Client: The target is the chemotaxis protein CheW from an unclassified Synechococcus, possibly just one domain of it. How does the starting minibinder sit on it?

Target sequence: MAIDDIAVYNDLPEAGKFLNFQLGQERYSLAVAEVREIIRLCPITPVPRMPEHFLGVINLRGKIVPVIDLRQRLHLPGSEAKERACIIVVHHHTAASPDQLVGLQVDLVDEVVFIEQSAIEPVPDFCDTVDSKFIQAMAKYKDSVLAILSVAELLKDAGNLQATPALAPEQDQ

Starting binder sequence: SRYYRAVDELLEDIEDEDIRNNLKLVARLAGPGPSDAEIDSFANAIVGGDSDDPEDIARADRVRALLREIFDAALALERAQ

Structure prediction before any mutation:
Amino acid sequence: MAIDDIAVYNDLPEAGKFLNFQLGQERYSLAVAEVREIIRLCPITPVPRMPEHFLGVINLRGKIVPVIDLRQRLHLPGSEAKERACIIVVHHHTAASPDQLVGLQVDLVDEVVFIEQSAIEPVPDFCDTVDSKFIQAMAKYKDSVLAILSVAELLKDAGNLQATPALAPEQDQ
Amino acid sequence: SRYYRAVDELLEDIEDEDIRNNLKLVARLAGPGPSDAEIDSFANAIVGGDSDDPEDIARADRVRALLREIFDAALALERAQ
């Protein structure tokens, strides 16, 4: 019996607890299993020569944690920080940095909800608000539909965490 | 690149895992040849605390000196090929 063939072909997230949050007027979600903790927005130390969605770093109880702006990562309009803004701290696993932490700045954290497997569906024709590569699945919750974000895709470029060289090094050496 | 490997090797002997990981991350974010202003910002972030507290200022000064030493040594290693 090939038990592993189901897991290999399943690109939907597992049922479980999901953290709902907002970016601008849009609502999103991500699996609680990805979340280390949620903190209120605090001062962020900027890092020069990084992409615009990279806000900088914070000191989280003695650990330096990079923070990205999820609104800018998803190319959503507007960039005003609200009084209720939060940083969702997630685990980022790479071969080079297996237990790195990354902060995701969001406009508002709503609630944690349980979503059953039957309520989780693939992304059939998601079009204009967010690049579908960042959406892992859609979920029905009450009278709403939530986009579940792929933490792996969100952090793909942030996982390399290196300064953008001034004027590209291959041009100036 | 060789620079990033050199940074990792120089930091390998630091016993405190949190200090090592903070310096490693900052060195990767800053890249080769950071400016004095960039080093100041990173030292203050690593130290945290009250910017007017003399002890925090002294700690930031020591962290700044360490960061400069690490960057200079890593650049020297990269140039030696």

Consultant: Every structure and outcome here comes from computation, not measurement. The binder, 81 residues long, docks mainly through its second and third helices. On helix 2, N22 hydrogen bonds to the backbone of target G62 and I64, L25 lies against target I64 and P66, and L29 meets target V47. In the following loop, the backbone of binder A30 bonds to target R49. On helix 3, E38 rests on target P48 and A45 on target T45, while A45 and I46 both make backbone hydrogen bonds to target N59.

Client: Taking the best design so far as the parent each time, what does L29N do?

Consultant: It is predicted to be deleterious. Binder L29 covers target V47, and with asparagine there the complex has no reliable placement. A small polar amide is probably a poor partner for that nonpolar surface.

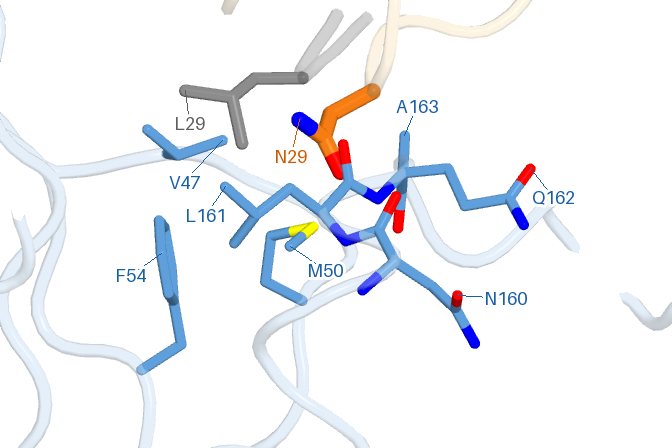
L29N overlaid on the parent's pose near target V47, M50 and F54, with the old side chain gray, the new one orange and target residues blue. Only one of the repeated predictions is pictured each time, with dashes for its possible hydrogen bonds; the text goes by what most predictions agree on, which may be fewer bonds.

Client: What about R28Y/L29R/A30D/S41D?

Consultant: Computed binding goes down, and the docking becomes uncertain. The edits put charges in place of L29, of A30 beside target R49, and of S41 near target T45. Binder R28 only grazes target L161 to A163. Losing the leucine is a plausible cause, but the four edits cannot be separated.

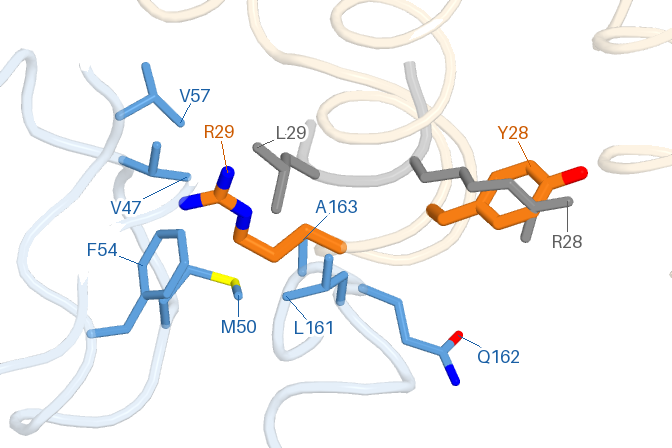
L29R and R28Y overlaid on the parent's pose near target V47, M50, F54 and L161.

Client: And L25F/L29E/F42W/V47A?

Consultant: That design is inferior by the score, with no dependable pose. Both helix 2 leucines lose their original side chains, and glutamate brings a charge toward target V47. On helix 3, binder F42 and binder V47 have only marginal contacts in the parent. Phenylalanine at 25 cannot be judged in this company.

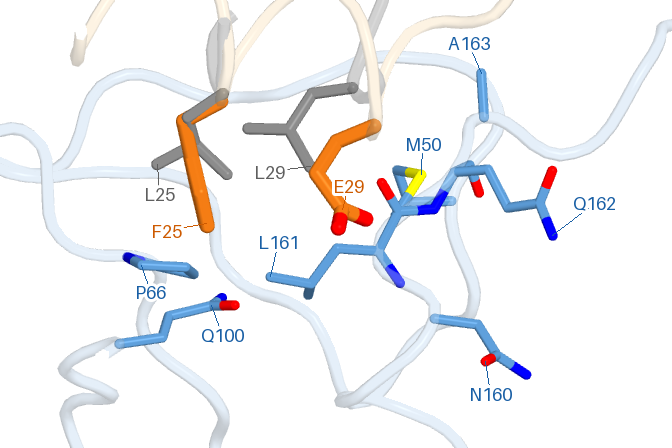
L29E and L25F overlaid on the parent's pose near target M50, P66 and L161.

Client: How does Y4L/R28I/L29I/G48Y fare?

Consultant: Computed binding falls, and no trustworthy pose emerges. Binder Y4 has no persistent target contact, R28 has little, and G48 just brushes target N59. Isoleucine keeps position 29 nonpolar, so either its branched shape fits poorly or another edit, perhaps the bulky tyrosine at 48, is responsible.

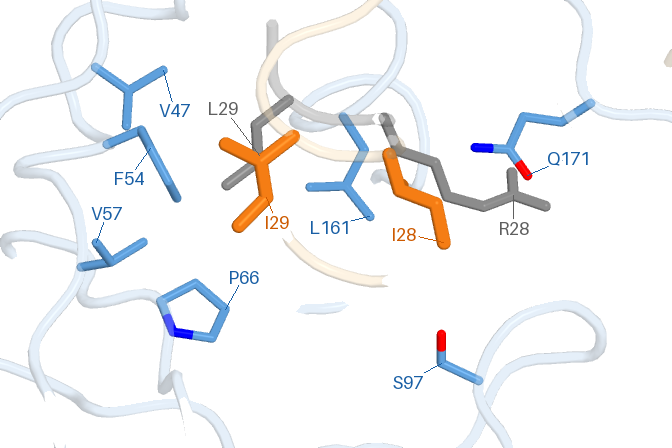
L29I and R28I, with target V47, F54, V57 and L161.

Client: What happens with L25H/R28N/L29A/A45G?

Consultant: The set is predicted to be deleterious, and its binding mode is unresolved. It strips nonpolar surface from the binder residues facing target I64, P66, V47 and T45, and glycine may also loosen helix 3. Any of these could contribute.

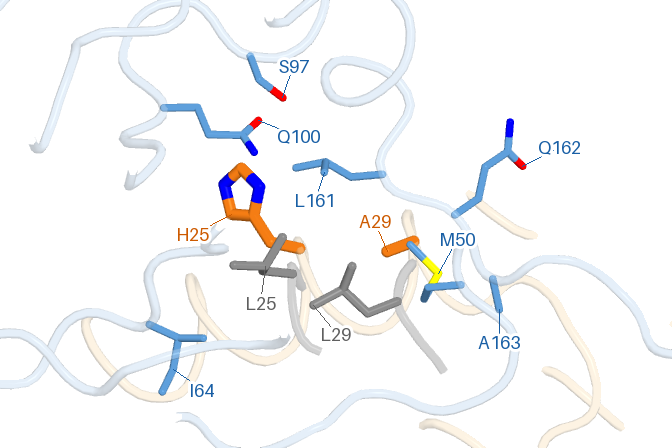
L29A and L25H overlaid on the parent's pose near target M50, I64 and L161.

Client: What does E38F do on its own?

Consultant: Computed binding goes down. Binder E38 leans on target P48. An aromatic ring can stack on proline, but this variant cannot be placed with confidence. The glutamate's charge may suit a loop that also carries target R49, although the parent shows no salt bridge there.

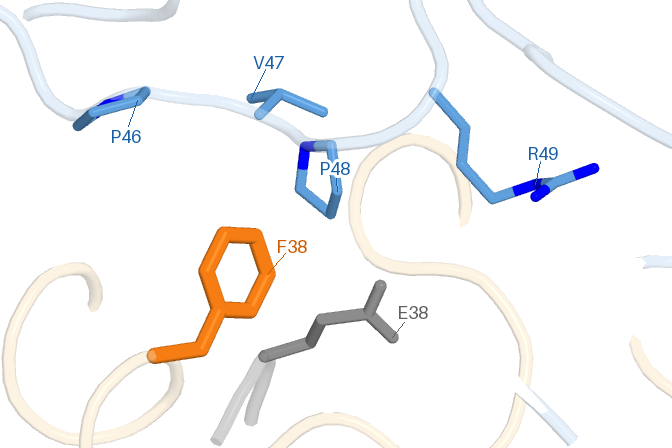
E38F beside target P46, V47, P48 and R49.

Client: And N22L?

Consultant: It is inferior to the parent by the score and lacks a reliable pose. Binder N22 packs against target K63 and I64 while bonding to the backbone of G62 and I64. Leucine is similar in size, but its side chain cannot hydrogen bond, which likely explains the loss.

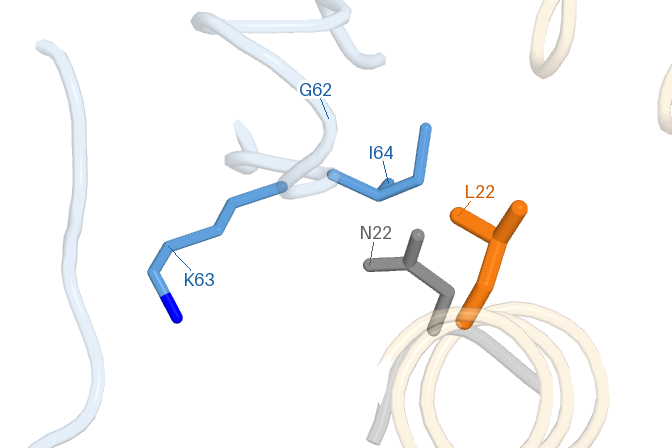
N22L overlaid on the parent's pose beside target G62, K63 and I64.

Client: What about S41R on helix 3?

Consultant: The edit is predicted to be neutral, so the parent stays. Binder S41 hardly reaches target T45 and has little to lose. The arginine variant's pose is uncertain, however, so its contacts cannot be read.

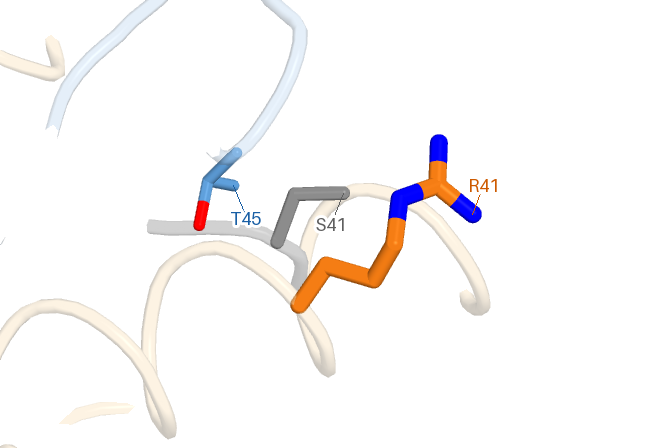
S41R near target T45.

Client: How does V47L in the binder do?

Consultant: Computed binding drops. Binder V47, at the end of helix 3, only skims target N59, and the leucine variant has no convincing placement. So faint a contact does not explain the result.

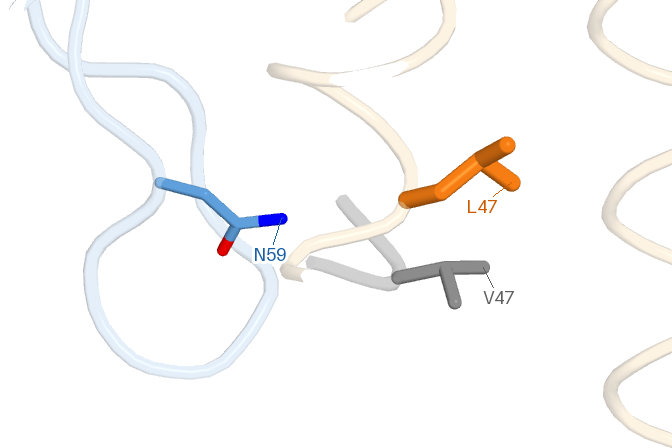
Binder V47L near target N59.

Client: What does N22Y give?

Consultant: Tyrosine is predicted to be deleterious, leaving the docking in doubt. Its hydroxyl can hydrogen bond, but it sits at the far end of a rigid ring, probably too far out to reproduce asparagine's bonds to target G62 and I64.

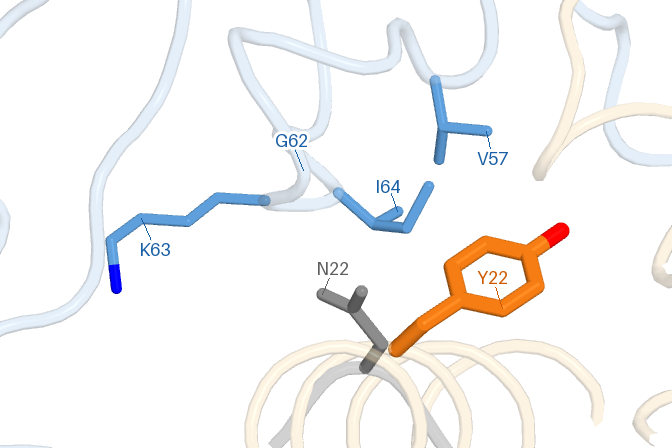
N22Y overlaid on the parent's pose near target V57, G62, K63 and I64.

Client: And binder V47Y?

Consultant: This design is inferior by the score, again without a dependable pose. Both tyrosine and leucine are larger than the valine near target N59, so space may be limited here, though the contacts do not establish that.

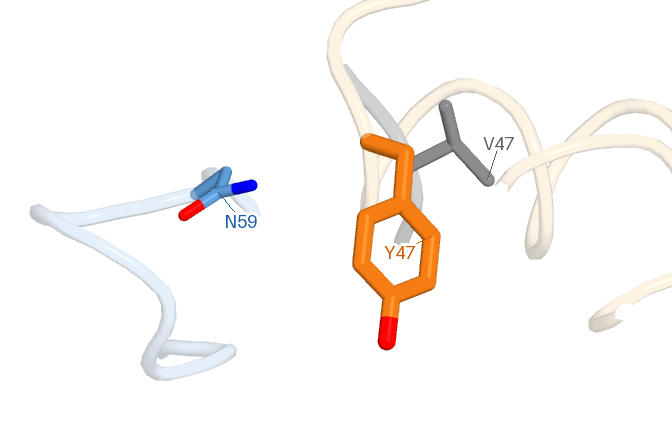
Binder V47Y near target N59.

Client: What about N22E?

Consultant: Computed binding goes down, and the pose is unreliable. Glutamate might seem to suit target K63, but it is longer than asparagine and cannot donate a hydrogen bond to a backbone carbonyl. Together, the replacements at 22 suggest that this strand edge needs a short group that both donates and accepts.

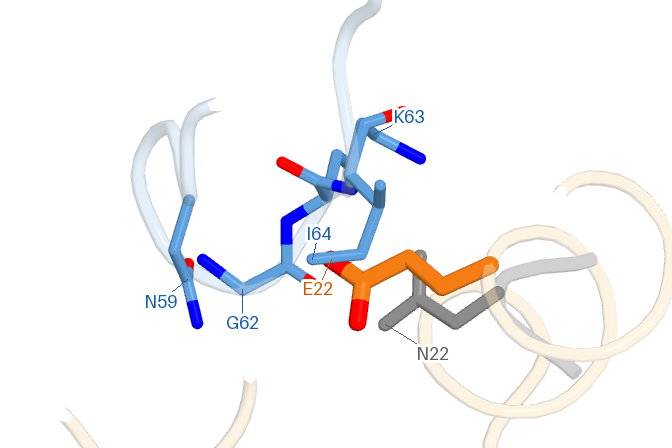
N22E overlaid on the parent's pose near target N59, G62, K63 and I64.

Client: How does A45V fare?

Consultant: It is predicted to be beneficial and becomes the parent. Like alanine, binder V45 rests on target T45 and keeps the backbone hydrogen bond to N59. Its extra methyl groups probably fill the space beside the target strand more snugly, without disturbing that bond.

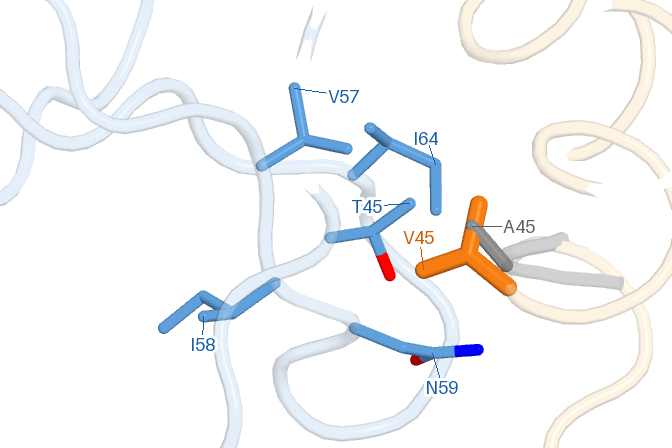
A45V with target T45, V57, I58, N59 and I64.

Client: What does L11V do on top of that?

Consultant: Computed binding goes up, so L11V is carried forward with A45V. Position 11 is on helix 1, and neither side chain holds a contact with the target. The interface offers no explanation; an effect on how the binder's helices pack is possible.

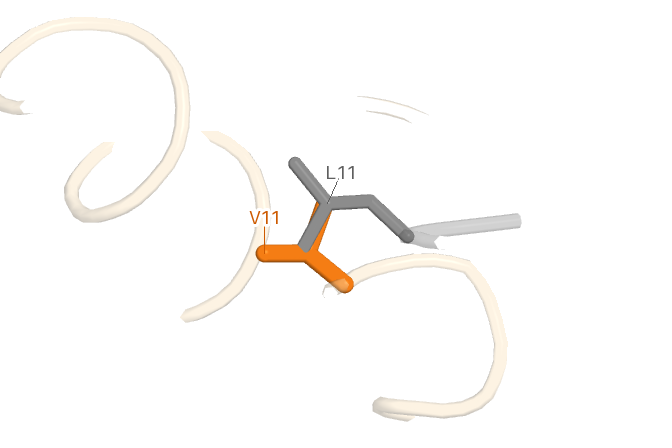
L11V, with no target residue near enough to be drawn.

Client: What happens with L25Y/G31A/G33D/G48A?

Consultant: The design is far superior by the score, and all four edits join the parent. Binder Y25 covers target I64 and P66 as leucine did, but with a broader face. A31 still grazes target R49 and now also A163 and T164, while D33 stays only lightly in touch with R49. A48 packs against target N59, which glycine merely brushed.

Elsewhere, binder D18 gains contact with target G62, and L29 settles against target V47 and M50. Binder A30 loses its bond to R49, and I46 its packing on I64. Replacing loop glycines may stiffen the binder, and the ring may improve the fit, but no single edit can take the credit.

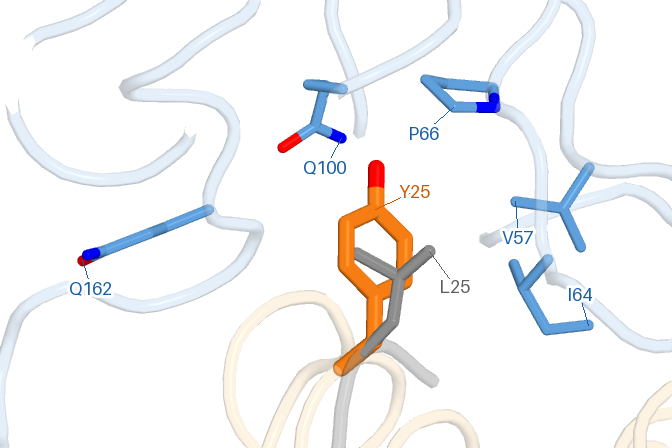
L25Y with target V57, I64, P66, Q100 and Q162.

Client: What does S41R do in this parent?

Consultant: Computed binding is essentially unchanged, and the edit is not kept. Arginine, like serine, makes only glancing contact with target T45. Binder A30 regains its bond to target R49, but L29 loses a backbone hydrogen bond with target A163, and V45 loses its packing on target V57. Those shifts may offset one another.

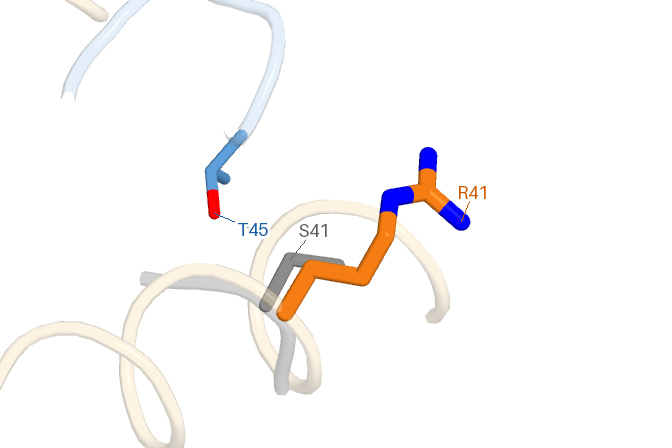
S41R beside target T45.

Client: And E78Q?

Consultant: It is predicted to be neutral, so the parent stands. On helix 4, binder E78 just reaches target A166, and glutamine just reaches T164 and L167. The charge seems to matter little at this fringe.

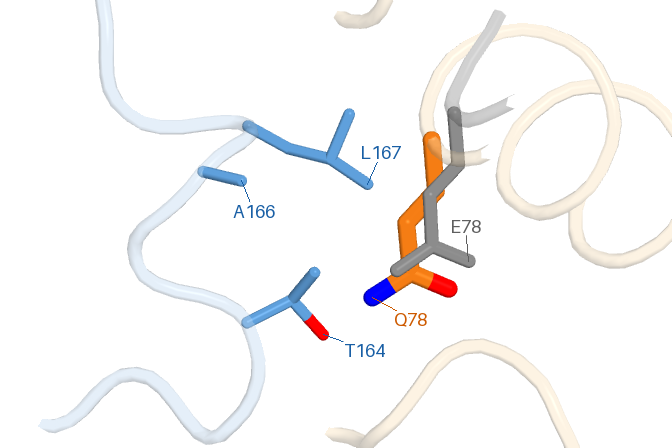
E78Q near target T164, A166 and L167.

Client: Which design is best overall?

Consultant: The one carrying L11V/L25Y/G31A/G33D/A45V/G48A. It is far superior to the start by the score, and its interface is predicted with confidence.

Final binder sequence: SRYYRAVDELVEDIEDEDIRNNLKYVARLAAPDPSDAEIDSFANVIVAGDSDDPEDIARADRVRALLREIFDAALALERAQ

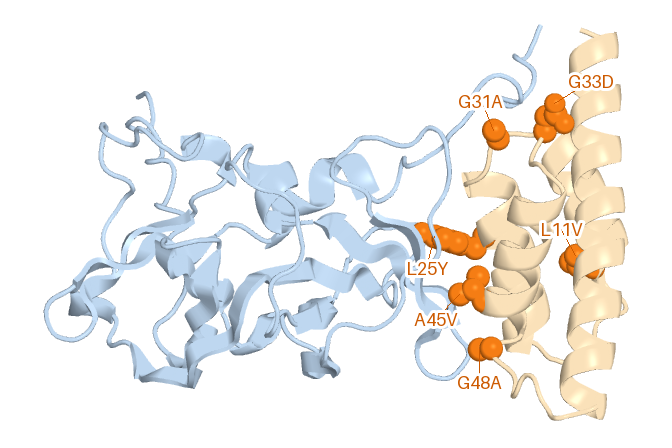
The final complex, with the target pale blue, the binder pale orange and side chains that differ from the start as orange spheres.

Client: So what does this target want from a binder?

Consultant: The predictions favor nonpolar packing anchored by hydrogen bonds to the target's strands. Binder position 22 wants asparagine, bonding to the backbone of target G62 and I64, with D18 nearby forming a salt bridge to target K63. Position 29 favors leucine, which in the final model nestles among target V47, M50, F54 and L161 and bonds backbone to backbone with A163. Tyrosine fits at 25 over target I64 and P66, though its own contribution is not isolated.

On helix 3, valine is preferred to alanine at 45, where it contacts target T45, V57, I58 and N59. The backbones of 45 and 46 hold N59, and a small alanine at 48 packs against it. Binder F42 covers target V47, and E38 rests on P48. From helix 1, R2 and Y3 reach target E170 and L167.

The predictions argue against leucine, tyrosine or glutamate at 22, a polar residue at 29, phenylalanine at 38, and larger side chains at binder 47. Every design that replaces L29 has lower computed binding, though only asparagine is tested alone. The edits at peripheral positions 41 and 78 make little predicted difference.